The target is an archaeal CoA-binding domain-containing protein: MSPREILKKYDVIAFVGASKSPEKEAYTVPAYMKEHGYTIIPVNPTADQILGEKAYKSLTDLPPELAKKVDIVDVFRPSEELPQVAGQVIEMRKKYGRPYAFWAQLGLENEEAKRMLSENKIPYVMNACLRVVHKLL

The starting antibody Fv, numbered sequentially along each chain: VH: EVQLVQSGAEVKKPGSSVKVSCKASGGSFSRDAISWVRQAPGQGLEWMGGINLVFRTANYAQKFQGRVTITADESTSTAYMELSSLRSEDTAVYYCARQLRGETRDIIWGQGTLVTVSS VL: NFMLTQPHSVSESPGKTVTISCTRSSGNIEGSPFYWYQQRPGSAPTTVIYRNSFRASGVPDRFSGSIDSSSNSASLTISGLKTEDEADYYCQSFDASLTIVVFGGGTKLTVL

Predicted structure:
Amino acid sequence: MSPREILKKYDVIAFVGASKSPEKEAYTVPAYMKEHGYTIIPVNPTADQILGEKAYKSLTDLPPELAKKVDIVDVFRPSEELPQVAGQVIEMRKKYGRPYAFWAQLGLENEEAKRMLSENKIPYVMNACLRVVHKLL
Amino acid sequence: EVQLVQSGAEVKKPGSSVKVSCKASGGSFSRDAISWVRQAPGQGLEWMGGINLVFRTANYAQKFQGRVTITADESTSTAYMELSSLRSEDTAVYYCARQLRGETRDIIWGQGTLVTVSS
Amino acid sequence: NFMLTQPHSVSESPGKTVTISCTRSSGNIEGSPFYWYQQRPGSAPTTVIYRNSFRASGVPDRFSGSIDSSSNSASLTISGLKTEDEADYYCQSFDASLTIVVFGGGTKLTVL
């Protein structure tokens, strides 16, 4: 499934590493997606709220009724942390049958994370900006 | 086929409450946003509030804060709007509107429910 | 807190082009998407334009939506105007958090 097909088909995005700082891409990209009809779930260990949405400390802190609705896990975390997030996504997939896709933002990629996701048949996009891909729809 | 079907017209006395239902068919109800919008006779559209069903959280226009409650029942695919402490100025047609998901992301409107508040 | 201001009424002849404006009183228009609804007398609204410029399903391509950042306004343009286009038209956008909905006051389009 191509990056464009993922954004056409799916609607609910958990943003791991979302920021409350309006000048950062980890804020402006989730804001853009919310503006364009996506449901965003901010994941940030210290913030209570981002973009008017409740923020959760981690993917594992999502309540089950919310976790089972996540389509895409989008990551704004350093490349060396991607395997940890991929592991959490794999466990969510086993438990809930979701998410359907893993997405690492522009400049972020990790070969171990790619292997983990491929072995578990989870589609992924790395080193790409959600906003840039969405503008090409 | 995506549809929103609202409950029938109601006549209410001042000081009472009304609860209007909005039953959705087609698509995935649990992932949608449902808005409630009213229109007094001869007037424009006025947003009252809405619910995001992914979060099951409601947000309200400041004018209606404290008087309106918006809920949903996923098992019946039905959203509800309850307006309390009714006044004659609350006489209006009440609409629900649903933002669809997927490629179109269109907005579908219910047929409207006339609520008449008269003493 | 902001308002969306539309003209109260516009009129134009069949076959011509009309533009209905929707001006945001404060804040940058580019921060929030715009929607346009058509409402015929006695009927529920129907969506014409969503997210600034996309036509809703079944809407003819003579309807178009646009944003002008310099005037802080959105516009609905109807070309090849037909008598069945006579209706009330409402714009809609959101507050900065993209949570609270704001409607314009509506524009009555008369086709003469």

All structures and binding outcomes here are computed predictions, not measurements.

## Candidate 1: VL 31

VL Gly31, in CDR-L1, only grazes target Glu35. What happens with glutamate in place of Gly31?

Result: Computed binding goes down, and the start remains the running best. No reliable pose emerges, but repulsion between the two glutamates is a plausible cause.

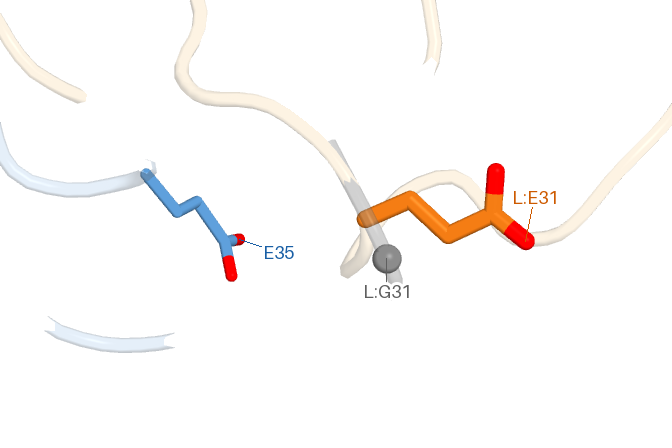
Glutamate (orange) in place of VL Gly31 (gray), with target Glu35 (blue). Each close-up shows one of several predicted models, with close polar atoms joined by dashes; the text goes by what most predictions agree on, which may be fewer bonds.

## Candidate 2: VH 101 and VL 98

In CDR-H3, VH Arg101 lies against target Asp11 and hydrogen-bonds to Thr39 and the Gly37 backbone. In CDR-L3, VL Leu98 rests on target Lys34 and Glu35. How does asparagine in place of Arg101 fare alongside glutamate in place of Leu98?

Result: The pair ranks lower and is dropped, its contacts uncertain. Asparagine may be too short, or glutamate may repel target Glu35; neither mutation can be singled out.

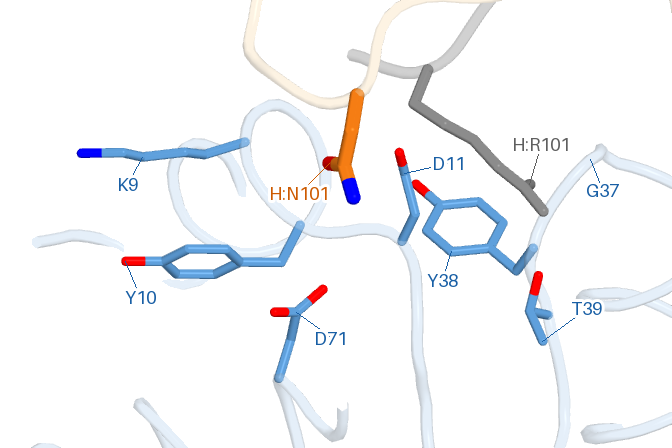
Asparagine in place of VH Arg101, with target Asp11, Gly37 and Thr39.

## Candidate 3: VH 54

VH Val54, in CDR-H2, nestles among target Val12, Thr39 and Lys69. What does phenylalanine in place of Val54 do?

Result: Predicted affinity is lower, so valine stays. The complex cannot be modeled with confidence, though the ring may be too large for this spot.

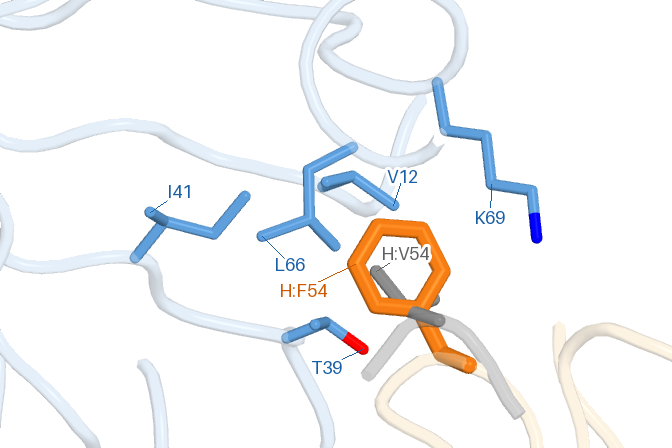
Phenylalanine in place of VH Val54, with target Val12, Thr39 and Lys69.

## Candidate 4: VH 54 and VL 98

VH Val54 touches target Val12, Thr39 and Lys69, while VL Leu98 touches target Lys34 and Glu35. What about tryptophan in place of Val54, with glutamate in place of Leu98?

Result: The combination is predicted to be harmful and is set aside. With no dependable pose, crowding by tryptophan and repulsion by glutamate both remain possible.

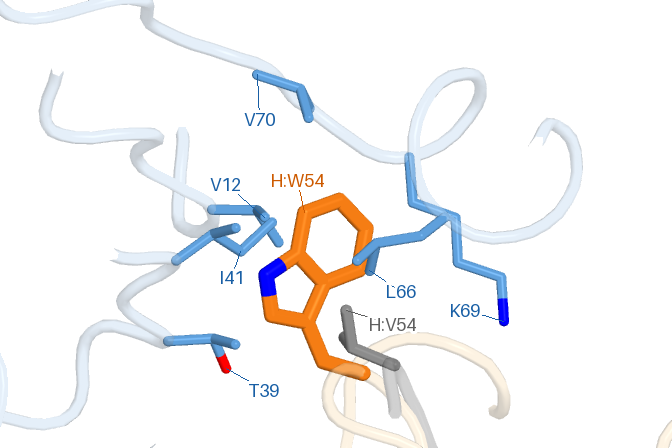
Tryptophan in place of VH Val54, overlaid on the earlier pose, with target Val12, Thr39 and Lys69.

## Candidate 5: VH 56

VH Arg56, in CDR-H2, holds a positive charge near the likewise positive target Lys69. Does lysine in place of Arg56 matter?

Result: Computed binding is about the same, and arginine stays. Lysine brushes target Lys69, and VH Glu103 gains a backbone hydrogen bond with target Lys8. Any repulsion probably persists, since the charge is unchanged.

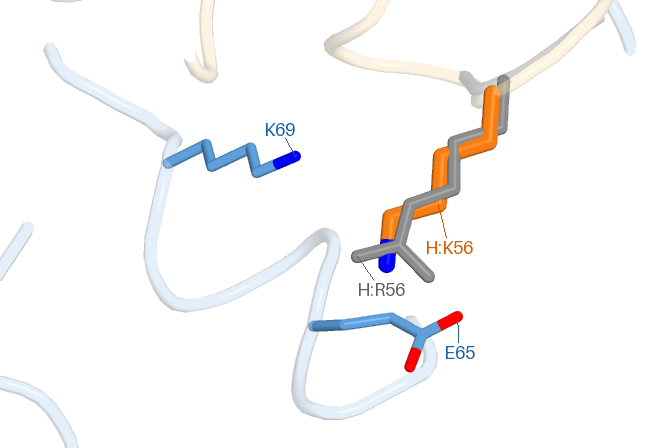
Lysine in place of VH Arg56, with target Glu65 and Lys69.

## Candidate 6: VH 55

VH Phe55, in CDR-H2, spreads across target Thr39, Ile41, Glu53 and Leu66. How does leucine in place of Phe55 compare?

Result: Predicted affinity is far higher, making this the running best. Leucine touches only target Thr39, to which VH Asn52 now forms a hydrogen bond. The smaller side chain may let the loop settle more favorably, even though it touches less of the target.

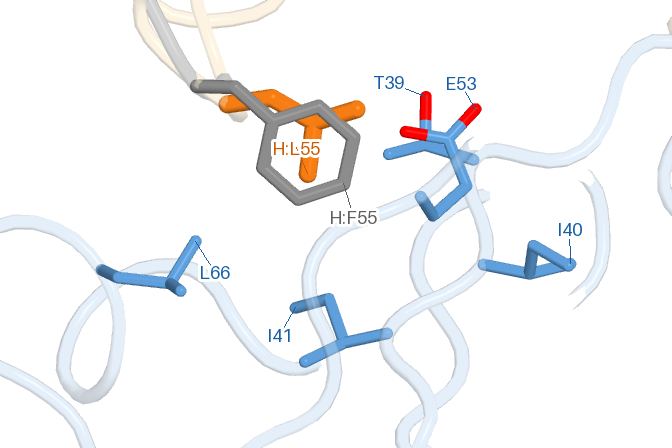
Leucine in place of VH Phe55, with target Thr39, Ile41, Glu53 and Leu66.

## Candidate 7: VH 54

Beside the new VH Leu55, VH Val54 still meets target Val12, Thr39 and Lys69. What follows from leucine in place of Val54?

Result: Computed binding goes down sharply, and valine is kept. No trustworthy pose is found. Since phenylalanine also ranks lower, the site seems to need compactness as well as hydrophobicity.

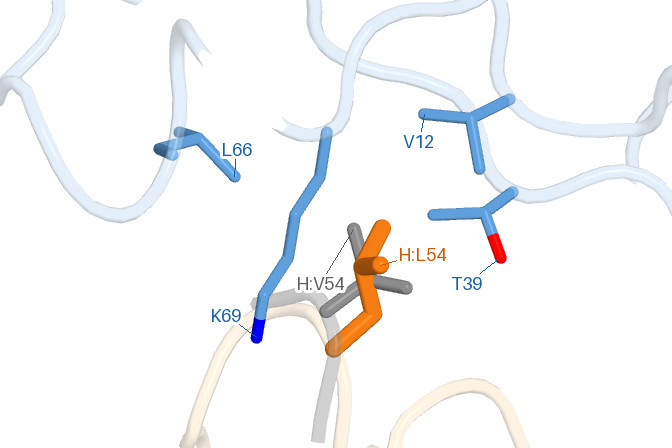
Leucine in place of VH Val54, with target Val12, Thr39 and Lys69.

## Candidate 8: VH 52

VH Asn52, in CDR-H2, hydrogen-bonds to target Thr39. Where does leucine in place of Asn52 rank?

Result: It ranks far lower and is discarded. Its placement is uncertain, but leucine is similar in size and has no polar group, which suggests that the hydrogen bond matters.

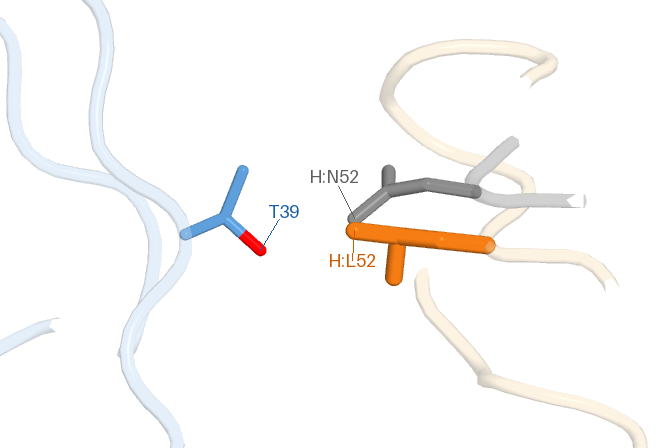
Leucine in place of VH Asn52, with target Thr39.

## Candidate 9: VH 31

VH Arg31, in CDR-H1, forms a salt bridge with target Asp71 and a hydrogen bond to the Lys69 backbone, while lying near the positive target Arg98. What is the effect of asparagine in place of Arg31?

Result: Predicted affinity is lower, so arginine remains. Asparagine makes no lasting contact, and VH Arg105 stops resting on target Gly37. Arginine's bonds apparently outweigh the nearby like charge.

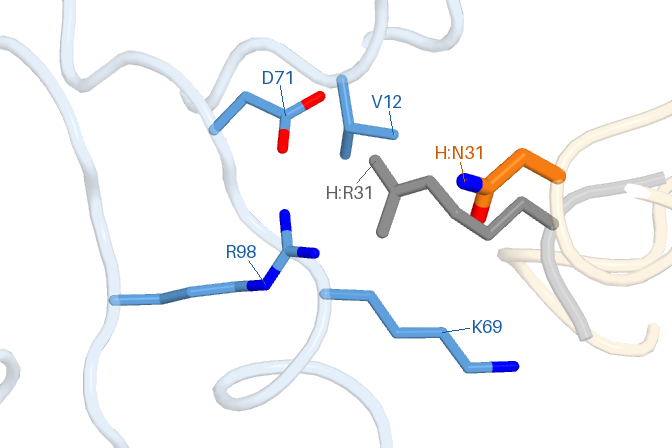
Asparagine in place of VH Arg31, with target Lys69, Asp71 and Arg98.

## Candidate 10: VL 33

VL Pro33, in CDR-L1, sits against target Glu35. What changes with isoleucine in place of Pro33?

Result: The mutation is predicted to be harmless, but brings no gain and is not adopted. Isoleucine reaches target Glu35 and His36. Meanwhile, VH Ser30 loses its backbone hydrogen bond to target Lys69, and VH Arg105 its packing against target Gly37, so the changes may cancel.

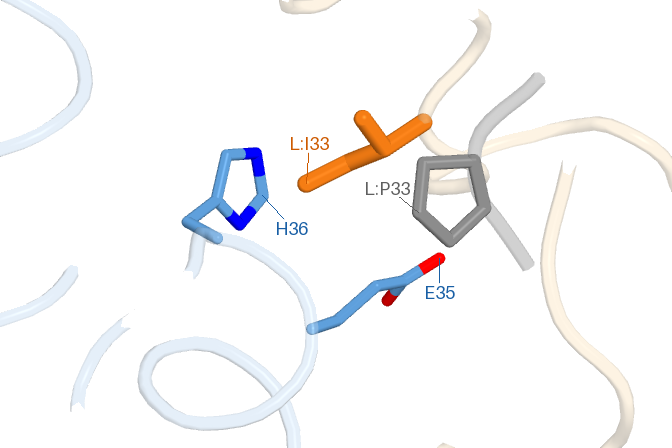
Isoleucine in place of VL Pro33, with target Glu35 and His36.

## Candidate 11: VH 101 and VL 99

VH Arg101 contacts target Asp11, Gly37 and Thr39, while VL Thr99, in CDR-L3, scarcely reaches target Lys34. What comes of lysine in place of Arg101, plus asparagine in place of Thr99?

Result: Computed binding goes up greatly, and both mutations enter the running best. Lysine keeps the contacts with target Asp11 and Gly37, and asparagine hydrogen-bonds to target Lys34.

Elsewhere, hydrogen bonds form from VH Arg105 to the target Leu7 backbone and from VL Ser32 to target Glu35, while VH Ser30 and VL Ser97 lose theirs. Asparagine's new bond may contribute, but this candidate alone cannot divide the credit.

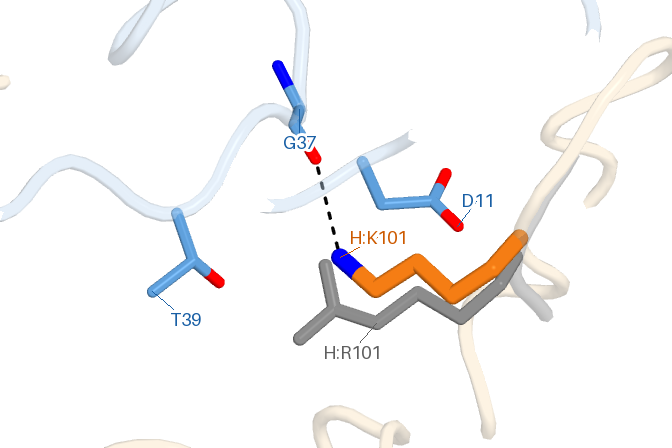
Lysine in place of VH Arg101, with target Asp11, Gly37 and Thr39.

## Candidate 12: VH 52 and VH 55

VH Asn52 hydrogen-bonds to target Thr39, and VH Leu55 leans on the same residue. How do glutamine in place of Asn52 and tyrosine in place of Leu55 fare together?

Result: They rank far lower, and neither is kept. Glutamine hardly meets target Thr39. Tyrosine recovers phenylalanine's former contacts and bonds to the target Ile40 backbone, while VH Glu74 gains a salt bridge with target Lys69. The lost Thr39 bond, the returning ring, or both may outweigh these additions.

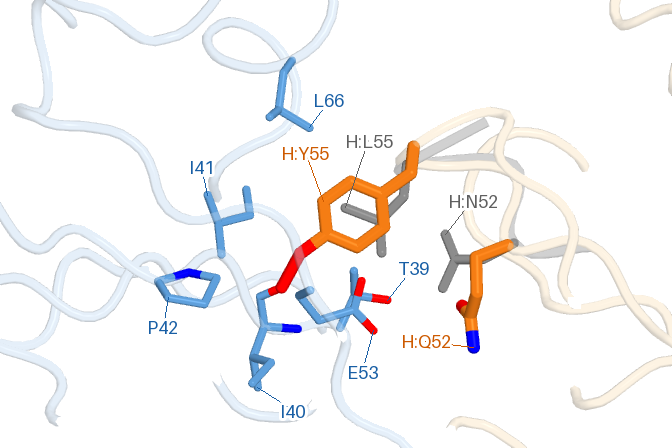
Glutamine in place of VH Asn52 and tyrosine in place of VH Leu55, with target Thr39, Ile40 and Ile41.

## Candidate 13: VH 101

VH Lys101 lies against target Asp11 and bonds to the Gly37 backbone. What happens with arginine back in place of Lys101?

Result: Predicted affinity holds about level, and lysine stays. Arginine only skims target Asp11. Either positive residue seems to serve, which points to VL Asn99 as the main source of the gain in candidate 11.

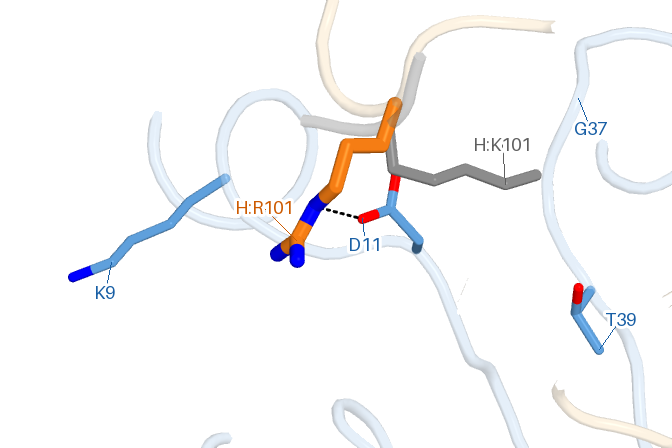
Arginine in place of VH Lys101, with target Asp11, Gly37 and Thr39.

## Candidate 14: VH 105

VH Arg105, in CDR-H3, forms a salt bridge with target Asp11, lies against Tyr38, and hydrogen-bonds to that tyrosine and the target Leu7 and Tyr10 backbones. What does leucine in place of Arg105 do?

Result: Computed binding goes down, so arginine is retained. Leucine merely brushes target His36. VH Arg31 picks up a salt bridge with target Asp11, apparently too little to replace the polar network.

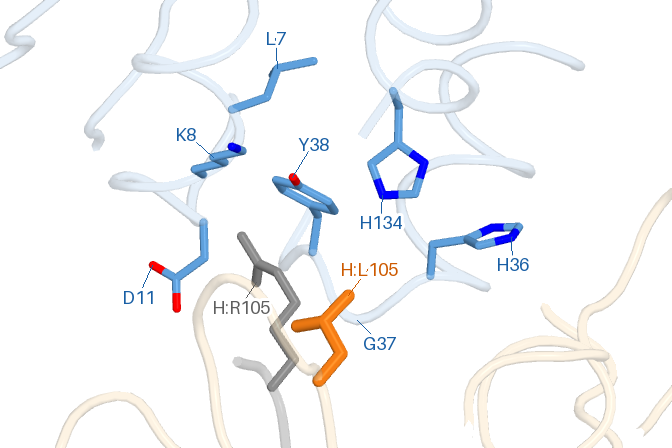
Leucine in place of VH Arg105, with target Leu7, Asp11, His36 and Tyr38.

## Candidate 15: VL 96

VL Ala96, in CDR-L3, fits against target Lys34 and Glu35, with a backbone hydrogen bond to that lysine. What about arginine in place of Ala96?

Result: This is predicted to be harmful, and alanine stays. Arginine touches both residues and forms a salt bridge with Glu35, but the backbone bond disappears and VL Phe94 loses its packing against the same target pair. The long side chain probably disturbs a close fit.

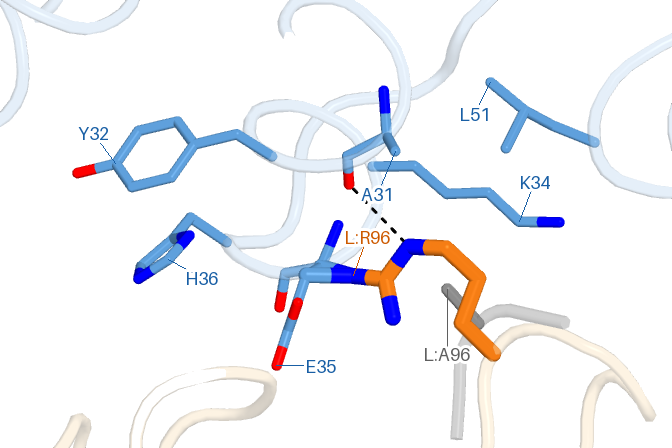
Arginine in place of VL Ala96, with target Lys34 and Glu35.

## Candidate 16: VL 33

In the running best, VL Pro33 touches both target Glu35 and His36. How does alanine in place of Pro33 compare?

Result: Predicted affinity is higher, and alanine joins the running best. It rests on target His36 alone, so the contacts do not explain the gain. Perhaps the loop benefits from shedding proline's rigidity without taking on isoleucine's bulk.

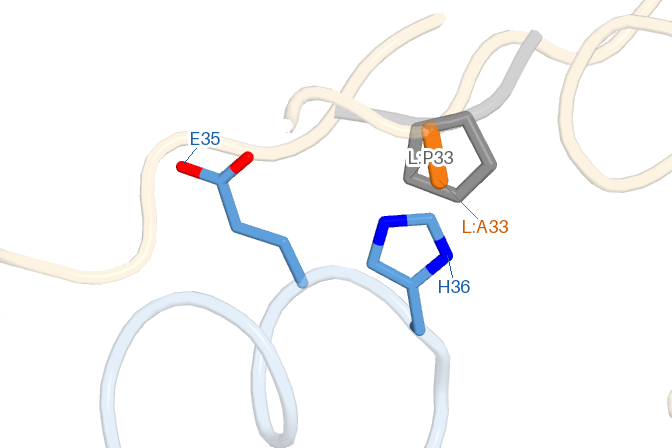
Alanine in place of VL Pro33, with target Glu35 and His36.

## Candidate 17: VH 102

VH Gly102, in CDR-H3, hydrogen-bonds through its backbone to target Asp11. What follows from aspartate in place of Gly102?

Result: Computed binding hardly moves, and glycine remains. Aspartate only grazes target Lys8. VH Glu103 loses its backbone bond to that lysine, and VH Arg105 its bonds to target Leu7 and Asp11. New links from VH Arg31 to target Asp11 and from VH Arg105 to target Gly37 may compensate.

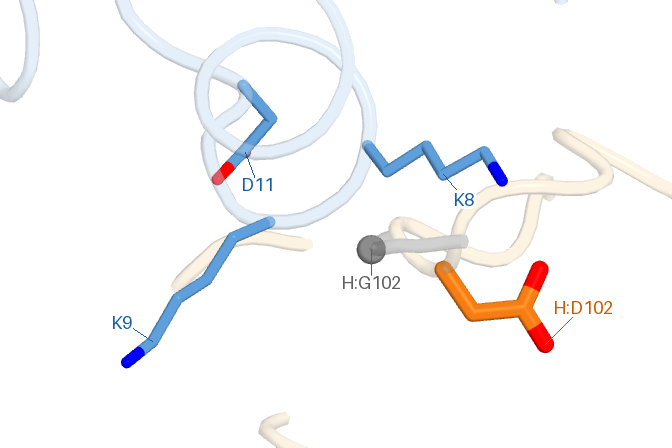
Aspartate in place of VH Gly102, with target Lys8, Lys9 and Asp11.

## What the predictions favor

The overall best is candidate 16, which ranks far higher than the start. It carries VH Leu55, VH Lys101, VL Ala33 and VL Asn99.

Its sequence: VH: EVQLVQSGAEVKKPGSSVKVSCKASGGSFSRDAISWVRQAPGQGLEWMGGINLVLRTANYAQKFQGRVTITADESTSTAYMELSSLRSEDTAVYYCARQLKGETRDIIWGQGTLVTVSS VL: NFMLTQPHSVSESPGKTVTISCTRSSGNIEGSAFYWYQQRPGSAPTTVIYRNSFRASGVPDRFSGSIDSSSNSASLTISGLKTEDEADYYCQSFDASLNIVVFGGGTKLTVL

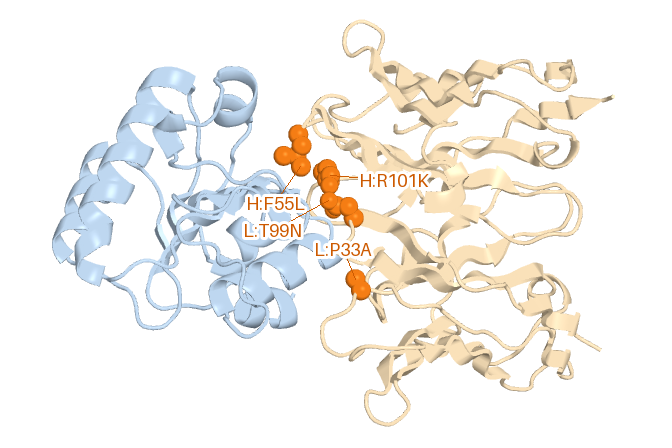
The final complex, with the target pale blue, the binder pale orange and side chains that differ from the start as orange spheres.

Around target Thr39, the predictions favor a closely fitted CDR-H2: a hydrogen-bonding asparagine at VH 52, a compact valine at VH 54, and leucine over an aromatic ring at VH 55. Facing target Asp71 and Asp11, they favor long, positive side chains that can also bond to the target's backbone: arginine at VH 31 and VH 105, and lysine or arginine at VH 101.

Along the target helix bearing Lys34, Glu35 and His36, they favor small residues at VL 33 and VL 96. Asparagine suits VL 99, where in the final model it hydrogen-bonds to target Lys34, Glu53 and the Gly52 backbone.

The predictions argue against extra bulk at VH 54 or VL 96, acidic residues near target Glu35, and removing the polar bonds of VH 31, 52 or 105. Added contacts alone are a poor guide: at VH 55 and VL 33, the side chain that touches less gives the higher predicted affinity.